A nanobody against an FeS cluster biogenesis protein

A site that mixes exposed hydrocarbon with charged groups and free backbone asks two things of a binder: it must cover the greasy surface, and it must replace the water it strips from the polar atoms. That was the problem facing a nanobody against an FeS cluster biogenesis domain-containing protein from Eubacteriales. All the structures and binding effects described here were computed rather than measured.

Target sequence: MKVTIDPSTVEILRTMMTEQGKDAIRIKHAGPGCGGISVAIIADEQRENDEVVEDQGIKIVADKSISFFFKNAVISHTNGIYGPILKLK

Starting nanobody: QVQLQESGGGLVQPGGSLRLSCAASGFTFSNYYMSWVRQAPGEGREWVSFISFTGGYTYYADSVKGRFTIARDNVKNTLYLLMDSLKSDDTAVYYCAKIESLSDGPEDAYWGQGTQVTVSS

Modelled complex:
């Protein structure tokens, strides 16, 4: 698993972890999506079956059953109708 | 039942100020991101501002940066929008919105009935 964070997205992720009392950012399977799998990016605790990487002082986790999808991925954000939406590129 | 009730709108001259309020009930207010969204006559909805659970992160559309301030009171379950240096382009119905998640999922949010802001000389 190779995951990095767009520098402009780092503060959003740190605030999510701090406000929710979590130690990591999880890439979670969210169901079928256009052109592959859909993911959710959430604050969560590291679990025993996670693959772990770190970028810019932020621990990034995904279950080993799905971590192989993330070979050169970037966590970023874009502006949605209601504010920032986290994306995996 | 989730309820969002906006208030504080009105008629104001250019350069004036208003404070909008959004009273929230039916959910644990402090566990949700909140936003202000506006809709001008004949246009689609435009995102205005966003605030995280405790206010640790706030974010603004370029059109309102430096003029508008989002705030929340998690004891009173109230969201605020402080609007300064108002322009005619700010004329719209303003809605507060309860945000379900920041992830790439359904864009549905719960929003109230809105409050009218009219900036006119």
């Amino acid at each position: 698993m190779k995951v990095t964070i767009d520098p402009s997205t780092v503060e959003i992720l740190r605030t999510m972890m701090t406000e929710q009392g979590k130690d990591a950012i999880r890439i979670k399977h969210a169901g079928p999506g256009c052109g592959g799998i859909s993911v959710a990016i959430i604050a969560d605790e590291q679990r025993e079956n996670d693959e772990v990487v770190e970028d810019q002082g932020i621990k990034i986790v995904a279950d080993k059953s799905i971590s192989f999808f993330f070979k050169n991925a970037v966590i970023s954000h874009t502006n949605g109708i209601y504010g920032p939406i986290l994306k995996l590129k | 039942q989730v309820q969002l009730q906006e208030s504080g709108g009105g008629l104001v001259q250019p350069g004036g100020s208003l404070r909008l309020s959004c009273a929230a009930s039916g959910f644990t207010f402090s566990n949700y991101y909140m936003s202000w969204v506006r809709q001008a006559p004949g246009e689609g909805r435009e995102w205005v501002s966003f605030i995280s659970f405790t206010g640790g992160y706030t974010y603004y559309a370029d059109s309102v940066k430096g003029r508008f301030t989002i705030a929340r009171d998690n004891v009173k379950n109230t969201l605020y929008l402080l609007m300064d240096s108002l322009k005619s382009d700010d004329t719209a119905v303003y809605y507060c919105a309860k945000i379900e998640s920041l992830s790439d999922g359904p864009e549905d949010a719960y929003w109230g009935q809105g409050t009218q802001v009219t900036v006119s000389s």

Numbering runs sequentially along each chain, not by an antibody scheme. In the starting model, the binder's CDR2 lay against a target helix bearing Ile12, Thr15, Met16, Glu19 and Gln20. CDR3 met the target strand around Leu86, and the target's loop residue Tyr82 rested among framework and CDR3 side chains.

The first design, L102V, shortened a CDR3 leucine that packed against the target's Leu86 and shared a backbone hydrogen bond with it. Predicted binding was essentially unchanged, and the starting design remained the running best. Valine kept the hydrogen bond but lost the packing. Elsewhere, binder Asp104 and Glu107 gained contacts while Tyr33 and Tyr57 lost some, so the changes may have offset one another.

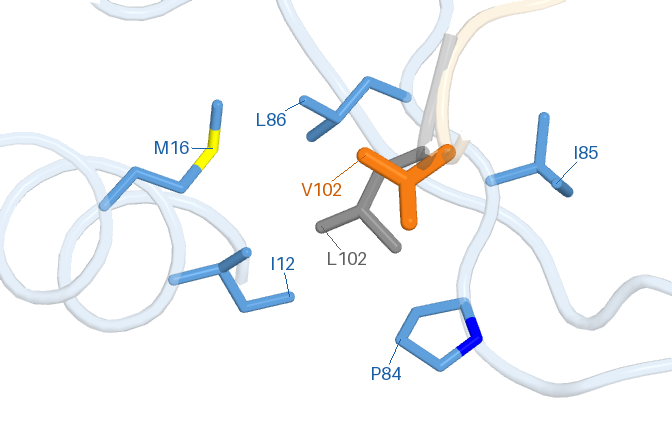
L102V, with the old side chain gray, the new one orange, and target Ile12, Met16, Pro84, Ile85 and Leu86 blue. The close-ups each come from a single predicted structure, whose polar contacts are dashed; a bond that most other predictions lack is treated as absent in the text.

S103T added a methyl to the neighboring serine, which touched target Ala40 and hydrogen-bonded to the backbone of Ile41. The predicted effect was neutral, and the edit was not kept. Threonine stayed against Ala40 without the hydrogen bond, suggesting that this bond was worth little.

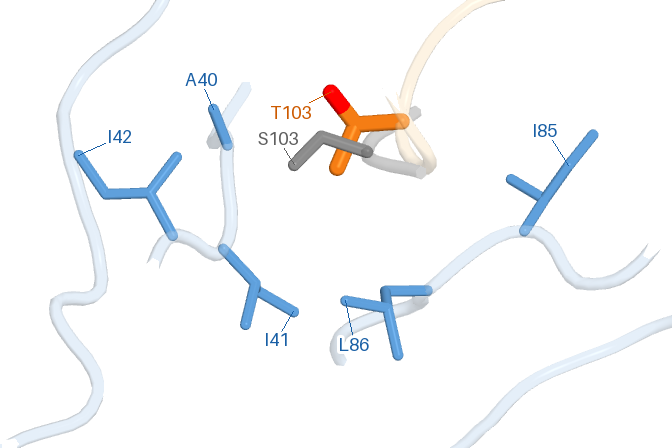
S103T beside target Ala40, Ile41, Ile42, Ile85 and Leu86.

In CDR1, S35F replaced a serine that hydrogen-bonded to the backbone of target Tyr82. Computed binding went down. The variant could not be placed reliably, but a phenyl ring cannot supply that bond and probably crowded the target's loop.

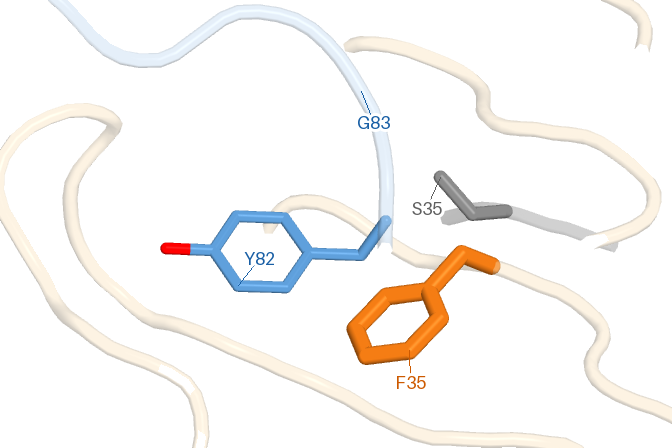
S35F next to target Tyr82 and Gly83.

S52M exchanged a CDR2 serine, hydrogen-bonded to target Glu19, for a long nonpolar side chain. Computed binding held about level, so serine stayed. Methionine gave up the bond and lay against Ile12, Thr15 and Met16 on the target helix, apparently an even trade of polar contact for hydrophobic packing.

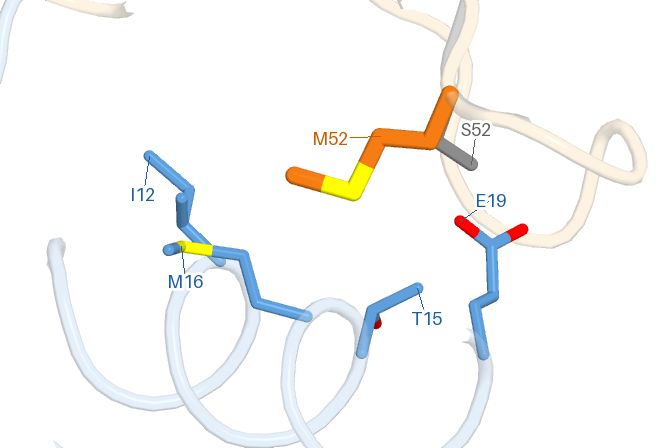
S52M with target Ile12, Thr15, Met16 and Glu19.

Y33F/F53D changed two loops together. In CDR1, Tyr33 had hydrogen-bonded to target Gln20; in CDR2, Phe53 had rested on target Glu19 and Gln20 and bonded to Glu19 through its backbone. This was a much poorer predicted binder, with no dependable pose. Removing the hydroxyl could have hurt, as could putting a carboxylate beside Glu19, and the pair did not separate these possibilities.

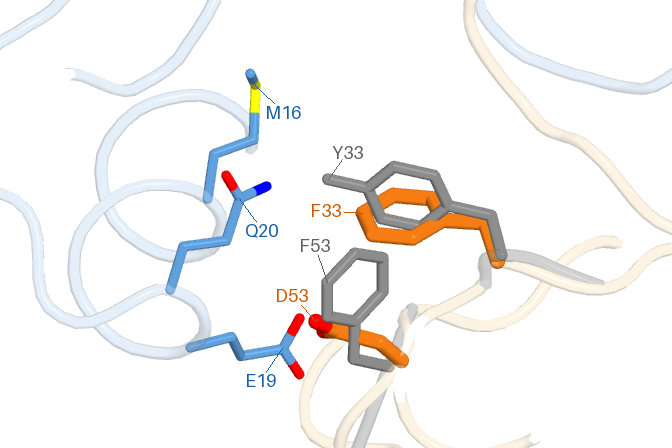
Y33F/F53D laid onto the earlier design's pose, with target Met16, Glu19 and Gln20.

D104A removed the CDR3 carboxylate that formed a salt bridge with target Lys87. Predicted binding was about the same, and aspartate was retained. Alanine only grazed target Ile85, while binder Tyr59 picked up target Asn79. Salt bridges near solvent often barely repay the cost of shedding water, which may have applied here.

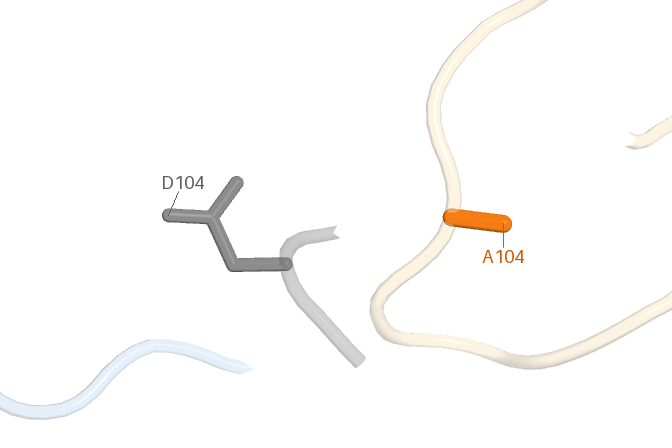
D104A, with the old binder laid onto the new pose and no target residue near enough to draw.

T54S took a methyl from a CDR2 threonine that packed against target Glu19 and hydrogen-bonded to it through both backbone and side chain. The edit was computed to be neutral and was set aside. Serine lost the packing but preserved the bonds, so the methyl seemed dispensable.

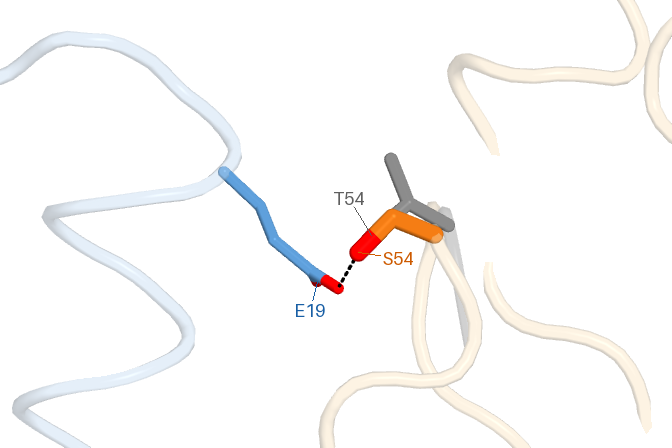
T54S beside target Glu19.

F53R put a positive charge where the binder's ring had covered target Glu19 and Gln20. Computed binding scarcely moved, leaving the starting design as the running best. Arginine kept the backbone bond to Glu19 and the contact with Gln20, but formed no salt bridge, and binder Gly56 lost its bond to Glu19. A ring was evidently not required here.

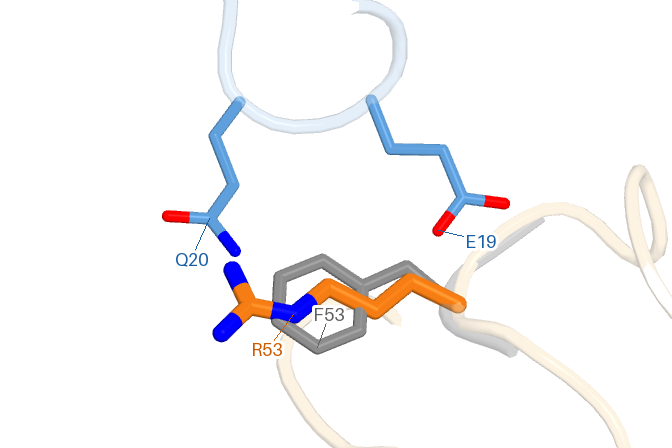
F53R with target Glu19 and Gln20.

Y59F/L102M altered CDR2 Tyr59, which touched target Pro84, and CDR3 Leu102, which sat against target Leu86. Predicted binding was improved, and this design became the running best. Phe59 now reached target Ile12 and His77 as well as Pro84. Met102 kept the packing and backbone bond with Leu86 and added Ile12 and Pro84. Both edits plausibly helped cover the nonpolar surface between helix and strand, though this design alone could credit neither.

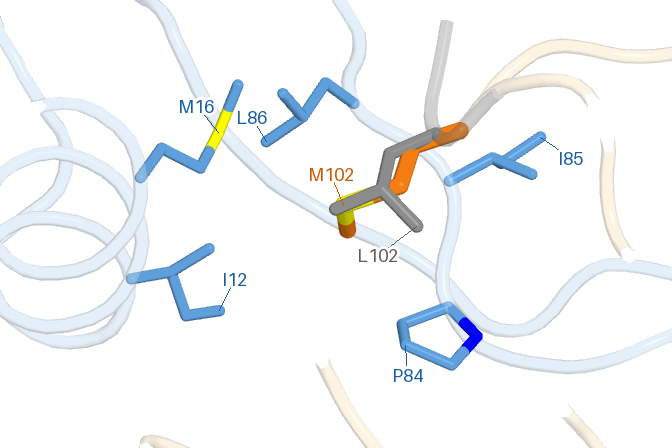
The L102M edit of the pair, with target Ile12, Met16, Pro84, Ile85 and Leu86.

On that background, Y33P replaced a CDR1 tyrosine that now only brushed target Met16 and Gln20. The predicted effect was strongly negative, and no trustworthy pose emerged. Such light contacts do not explain the loss. Proline may have distorted the backbone, or the ring may have been supporting the binder's own loops.

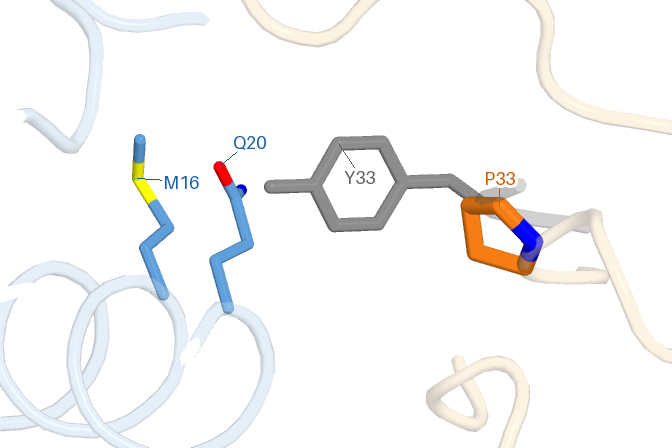
Y33P near target Met16 and Gln20.

E107G removed a CDR3 glutamate that had no persistent contact with the target. Predicted binding was effectively unchanged, and the edit was dropped. Glycine made no lasting contact either, as expected for a position outside the working interface.

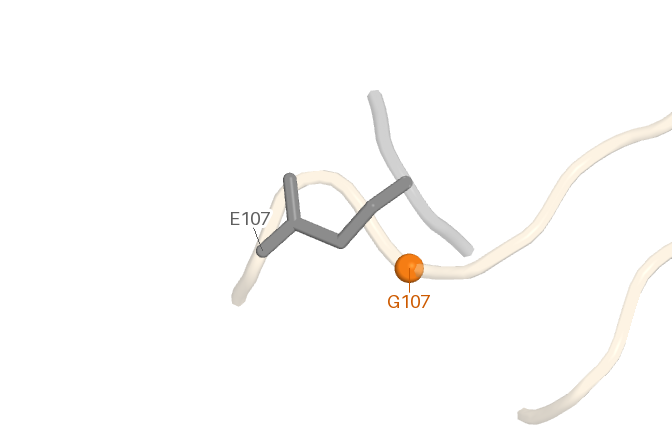
E107G, with no target residue close enough to be shown.

Y57W enlarged a CDR2 ring that lay across target Ile12, Thr15 and Met16. The edit was computed to be unfavorable. Tryptophan held on to Ile12 and Thr15 but lost Met16, so the bulkier indole probably fitted this face of the helix less well.

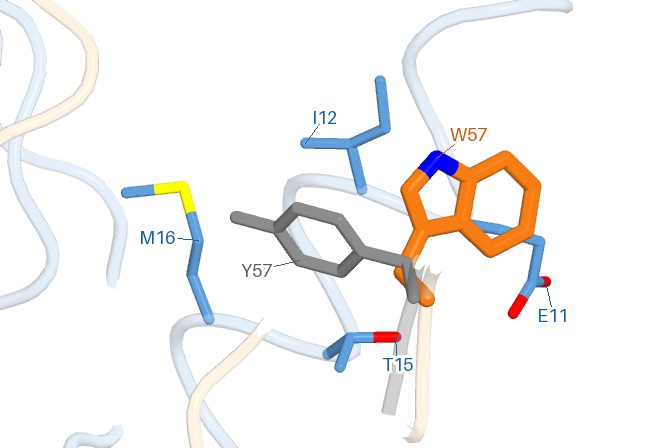
Y57W against target Glu11, Ile12, Thr15 and Met16.

G105V gave a side chain to a CDR3 glycine that had only glancing contact with target Tyr82. Computed binding went up, and Val105 joined the running best. The valine touched target Ala30, and framework Trp47 gained contact with target Pro84. The benefit could have come from added packing or from stiffening the loop, since valine allows far fewer backbone conformations than glycine.

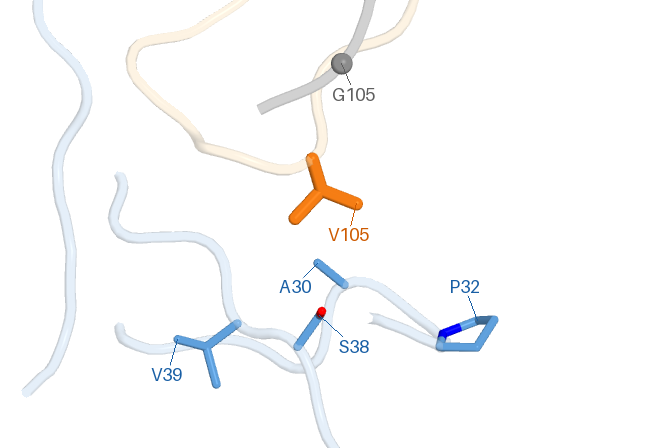
G105V, with the old binder laid onto the new pose, near target Ala30, Pro32, Ser38 and Val39.

T54S/F59Y trimmed the threonine bonded to target Glu19 and restored the hydroxyl on the ring touching target Ile12, His77 and Pro84. The result was a poorer predicted binder. Ser54 kept its Glu19 contacts, whereas Tyr59 retained only Pro84. Binder Trp47, Tyr57 and Val105 also lost packing, although Met102 gained target Met16. Because T54S alone had been neutral on the starting background, the likelier cause was the hydroxyl at 59, which may be costly to bury there.

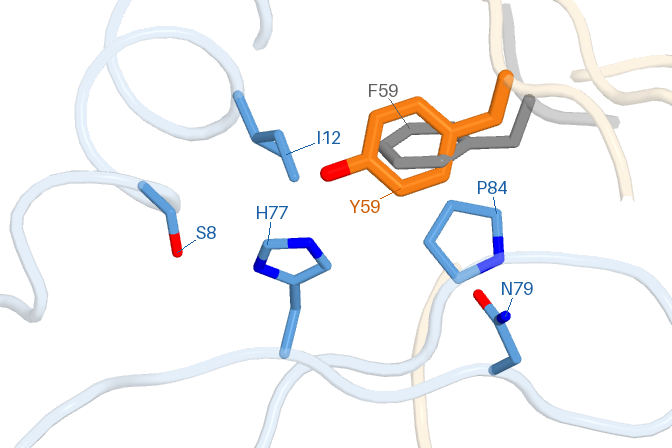
The F59Y edit of the pair, with target Ser8, Ile12, His77, Asn79 and Pro84.

Y57F removed the hydroxyl from the binder's ring on target Ile12, Thr15 and Met16. The predicted effect was positive, and the edit was carried forward. Phenylalanine touched the same residues, and binder Val105 lost target Ala30, so the contacts do not account for the gain. A plain phenyl ring may simply cost less to desolvate against this largely nonpolar patch.

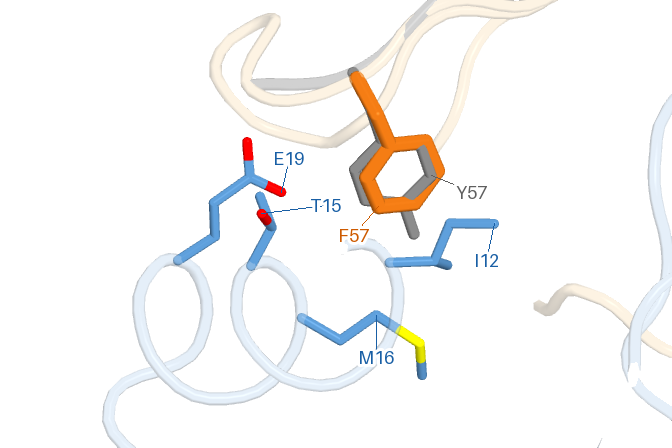
Y57F with target Ile12, Thr15, Met16 and Glu19.

S103I placed a branched hydrocarbon at a CDR3 serine that by now just skimmed target Ile85. Computed binding stayed about where it was, and so serine remained. Isoleucine reached target Ala40, as threonine had, but that contact again seemed to offer little net gain.

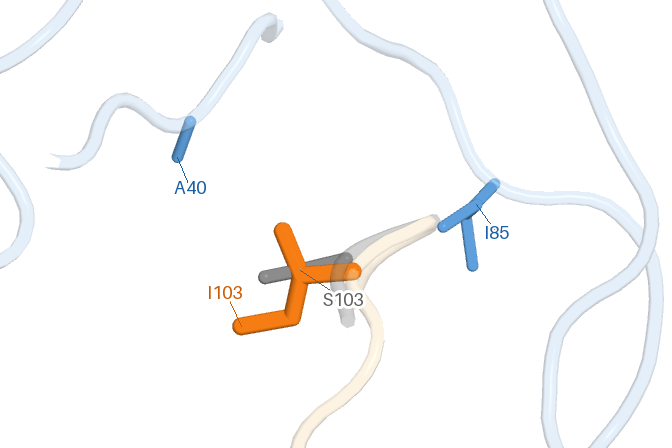
S103I beside target Ala40 and Ile85.

Y33S swapped the CDR1 tyrosine, hydrogen-bonded to target Gln20 in the running best, for a much smaller alcohol. Predicted binding was sharply reduced, and the binder's placement was uncertain. Serine lacks proline's backbone constraints, so the similar outcomes pointed to loss of the tyrosine itself, whether its bulk or the reach of its hydroxyl.

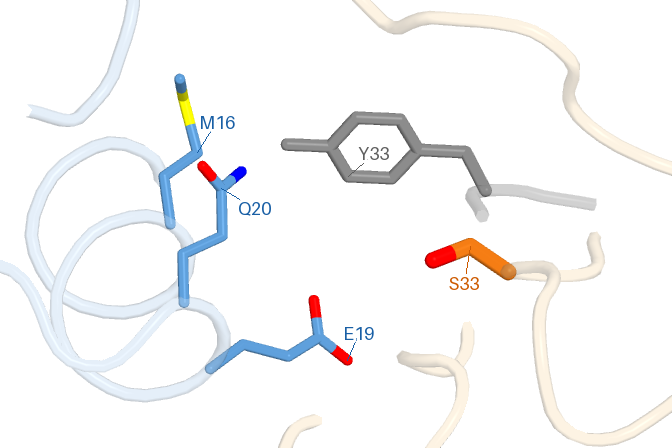
Y33S near target Met16, Glu19 and Gln20.

M102L returned leucine to the CDR3 position where methionine touched target Ile12, Pro84 and Leu86. Computed binding went down. Leucine kept the packing and backbone bond with Leu86 and met target Met16, but lost Ile12 and Pro84, while binder Asp104 came away from target Ile85. This reversal isolated a contribution from methionine, whose unbranched, flexible chain probably reaches better between helix and strand.

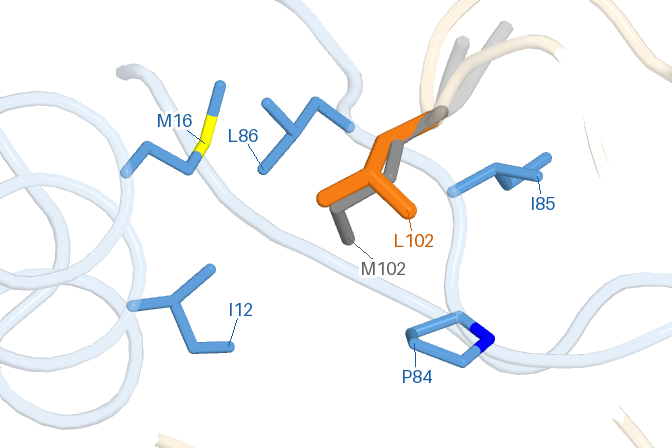
M102L with target Ile12, Met16, Pro84, Ile85 and Leu86.

S52R introduced a long, cationic side chain at the CDR2 serine hydrogen-bonded to target Glu19. It was computed to be highly unfavorable and gave no credible pose. Since methionine had been tolerated, length alone was an unlikely cause. More probably the position pointed the charged group into the helix's nonpolar face, at a cost the nearby glutamate could not repay.

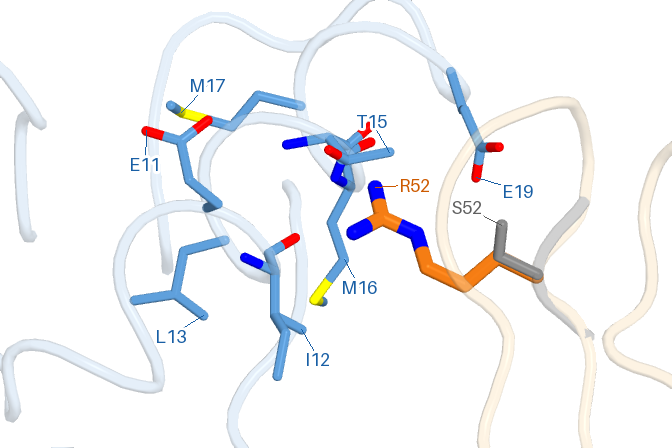
S52R laid onto the earlier design's pose, with target residues including Ile12, Thr15, Met16 and Glu19.

The best design overall carried Y57F/Y59F/L102M/G105V. It was a far better predicted binder than the start, although its modelled interface was only moderately confident.

Final nanobody: QVQLQESGGGLVQPGGSLRLSCAASGFTFSNYYMSWVRQAPGEGREWVSFISFTGGFTFYADSVKGRFTIARDNVKNTLYLLMDSLKSDDTAVYYCAKIESMSDVPEDAYWGQGTQVTVSS

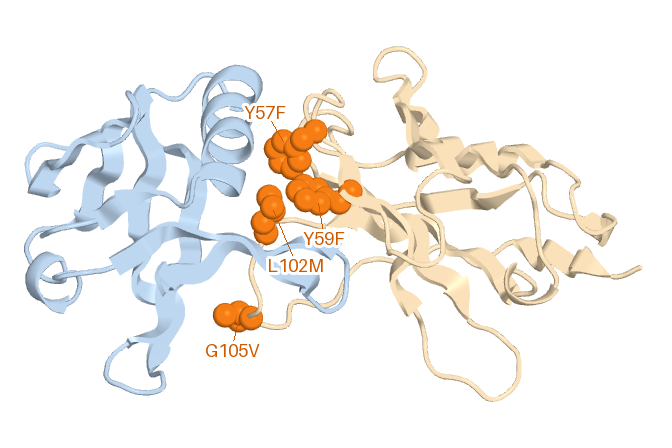
The whole final complex, with the target pale blue, the binder pale orange, and side chains that differ from the start as orange spheres.

The predictions favored well-fitted nonpolar side chains over the target surface formed by Ile12, Thr15, Met16, Pro84 and Leu86. On the binder, that meant phenylalanine at 57 rather than tyrosine or tryptophan, methionine at 102 rather than leucine, and probably phenylalanine at 59. Valine was preferred to glycine at 105, although its direct contact did not persist. Around this core, binder residues 52 to 54 and 56 held target Glu19 through small hydroxyl side chains and backbone, and the backbone at 102 paired with target Leu86. Binder Trp47, Ile99, Ala109 and Trp111 enclosed target Tyr82, but were never varied.

The predictions also favored keeping the binder's Tyr33 by target Gln20 and its small Ser35 by the Tyr82 loop, while the edits tried at binder positions 103, 104 and 107 made little difference. The changes to avoid in the binder were proline or serine at 33, a bulky ring at 35, arginine at 52, and the combination of phenylalanine at 33 with aspartate at 53.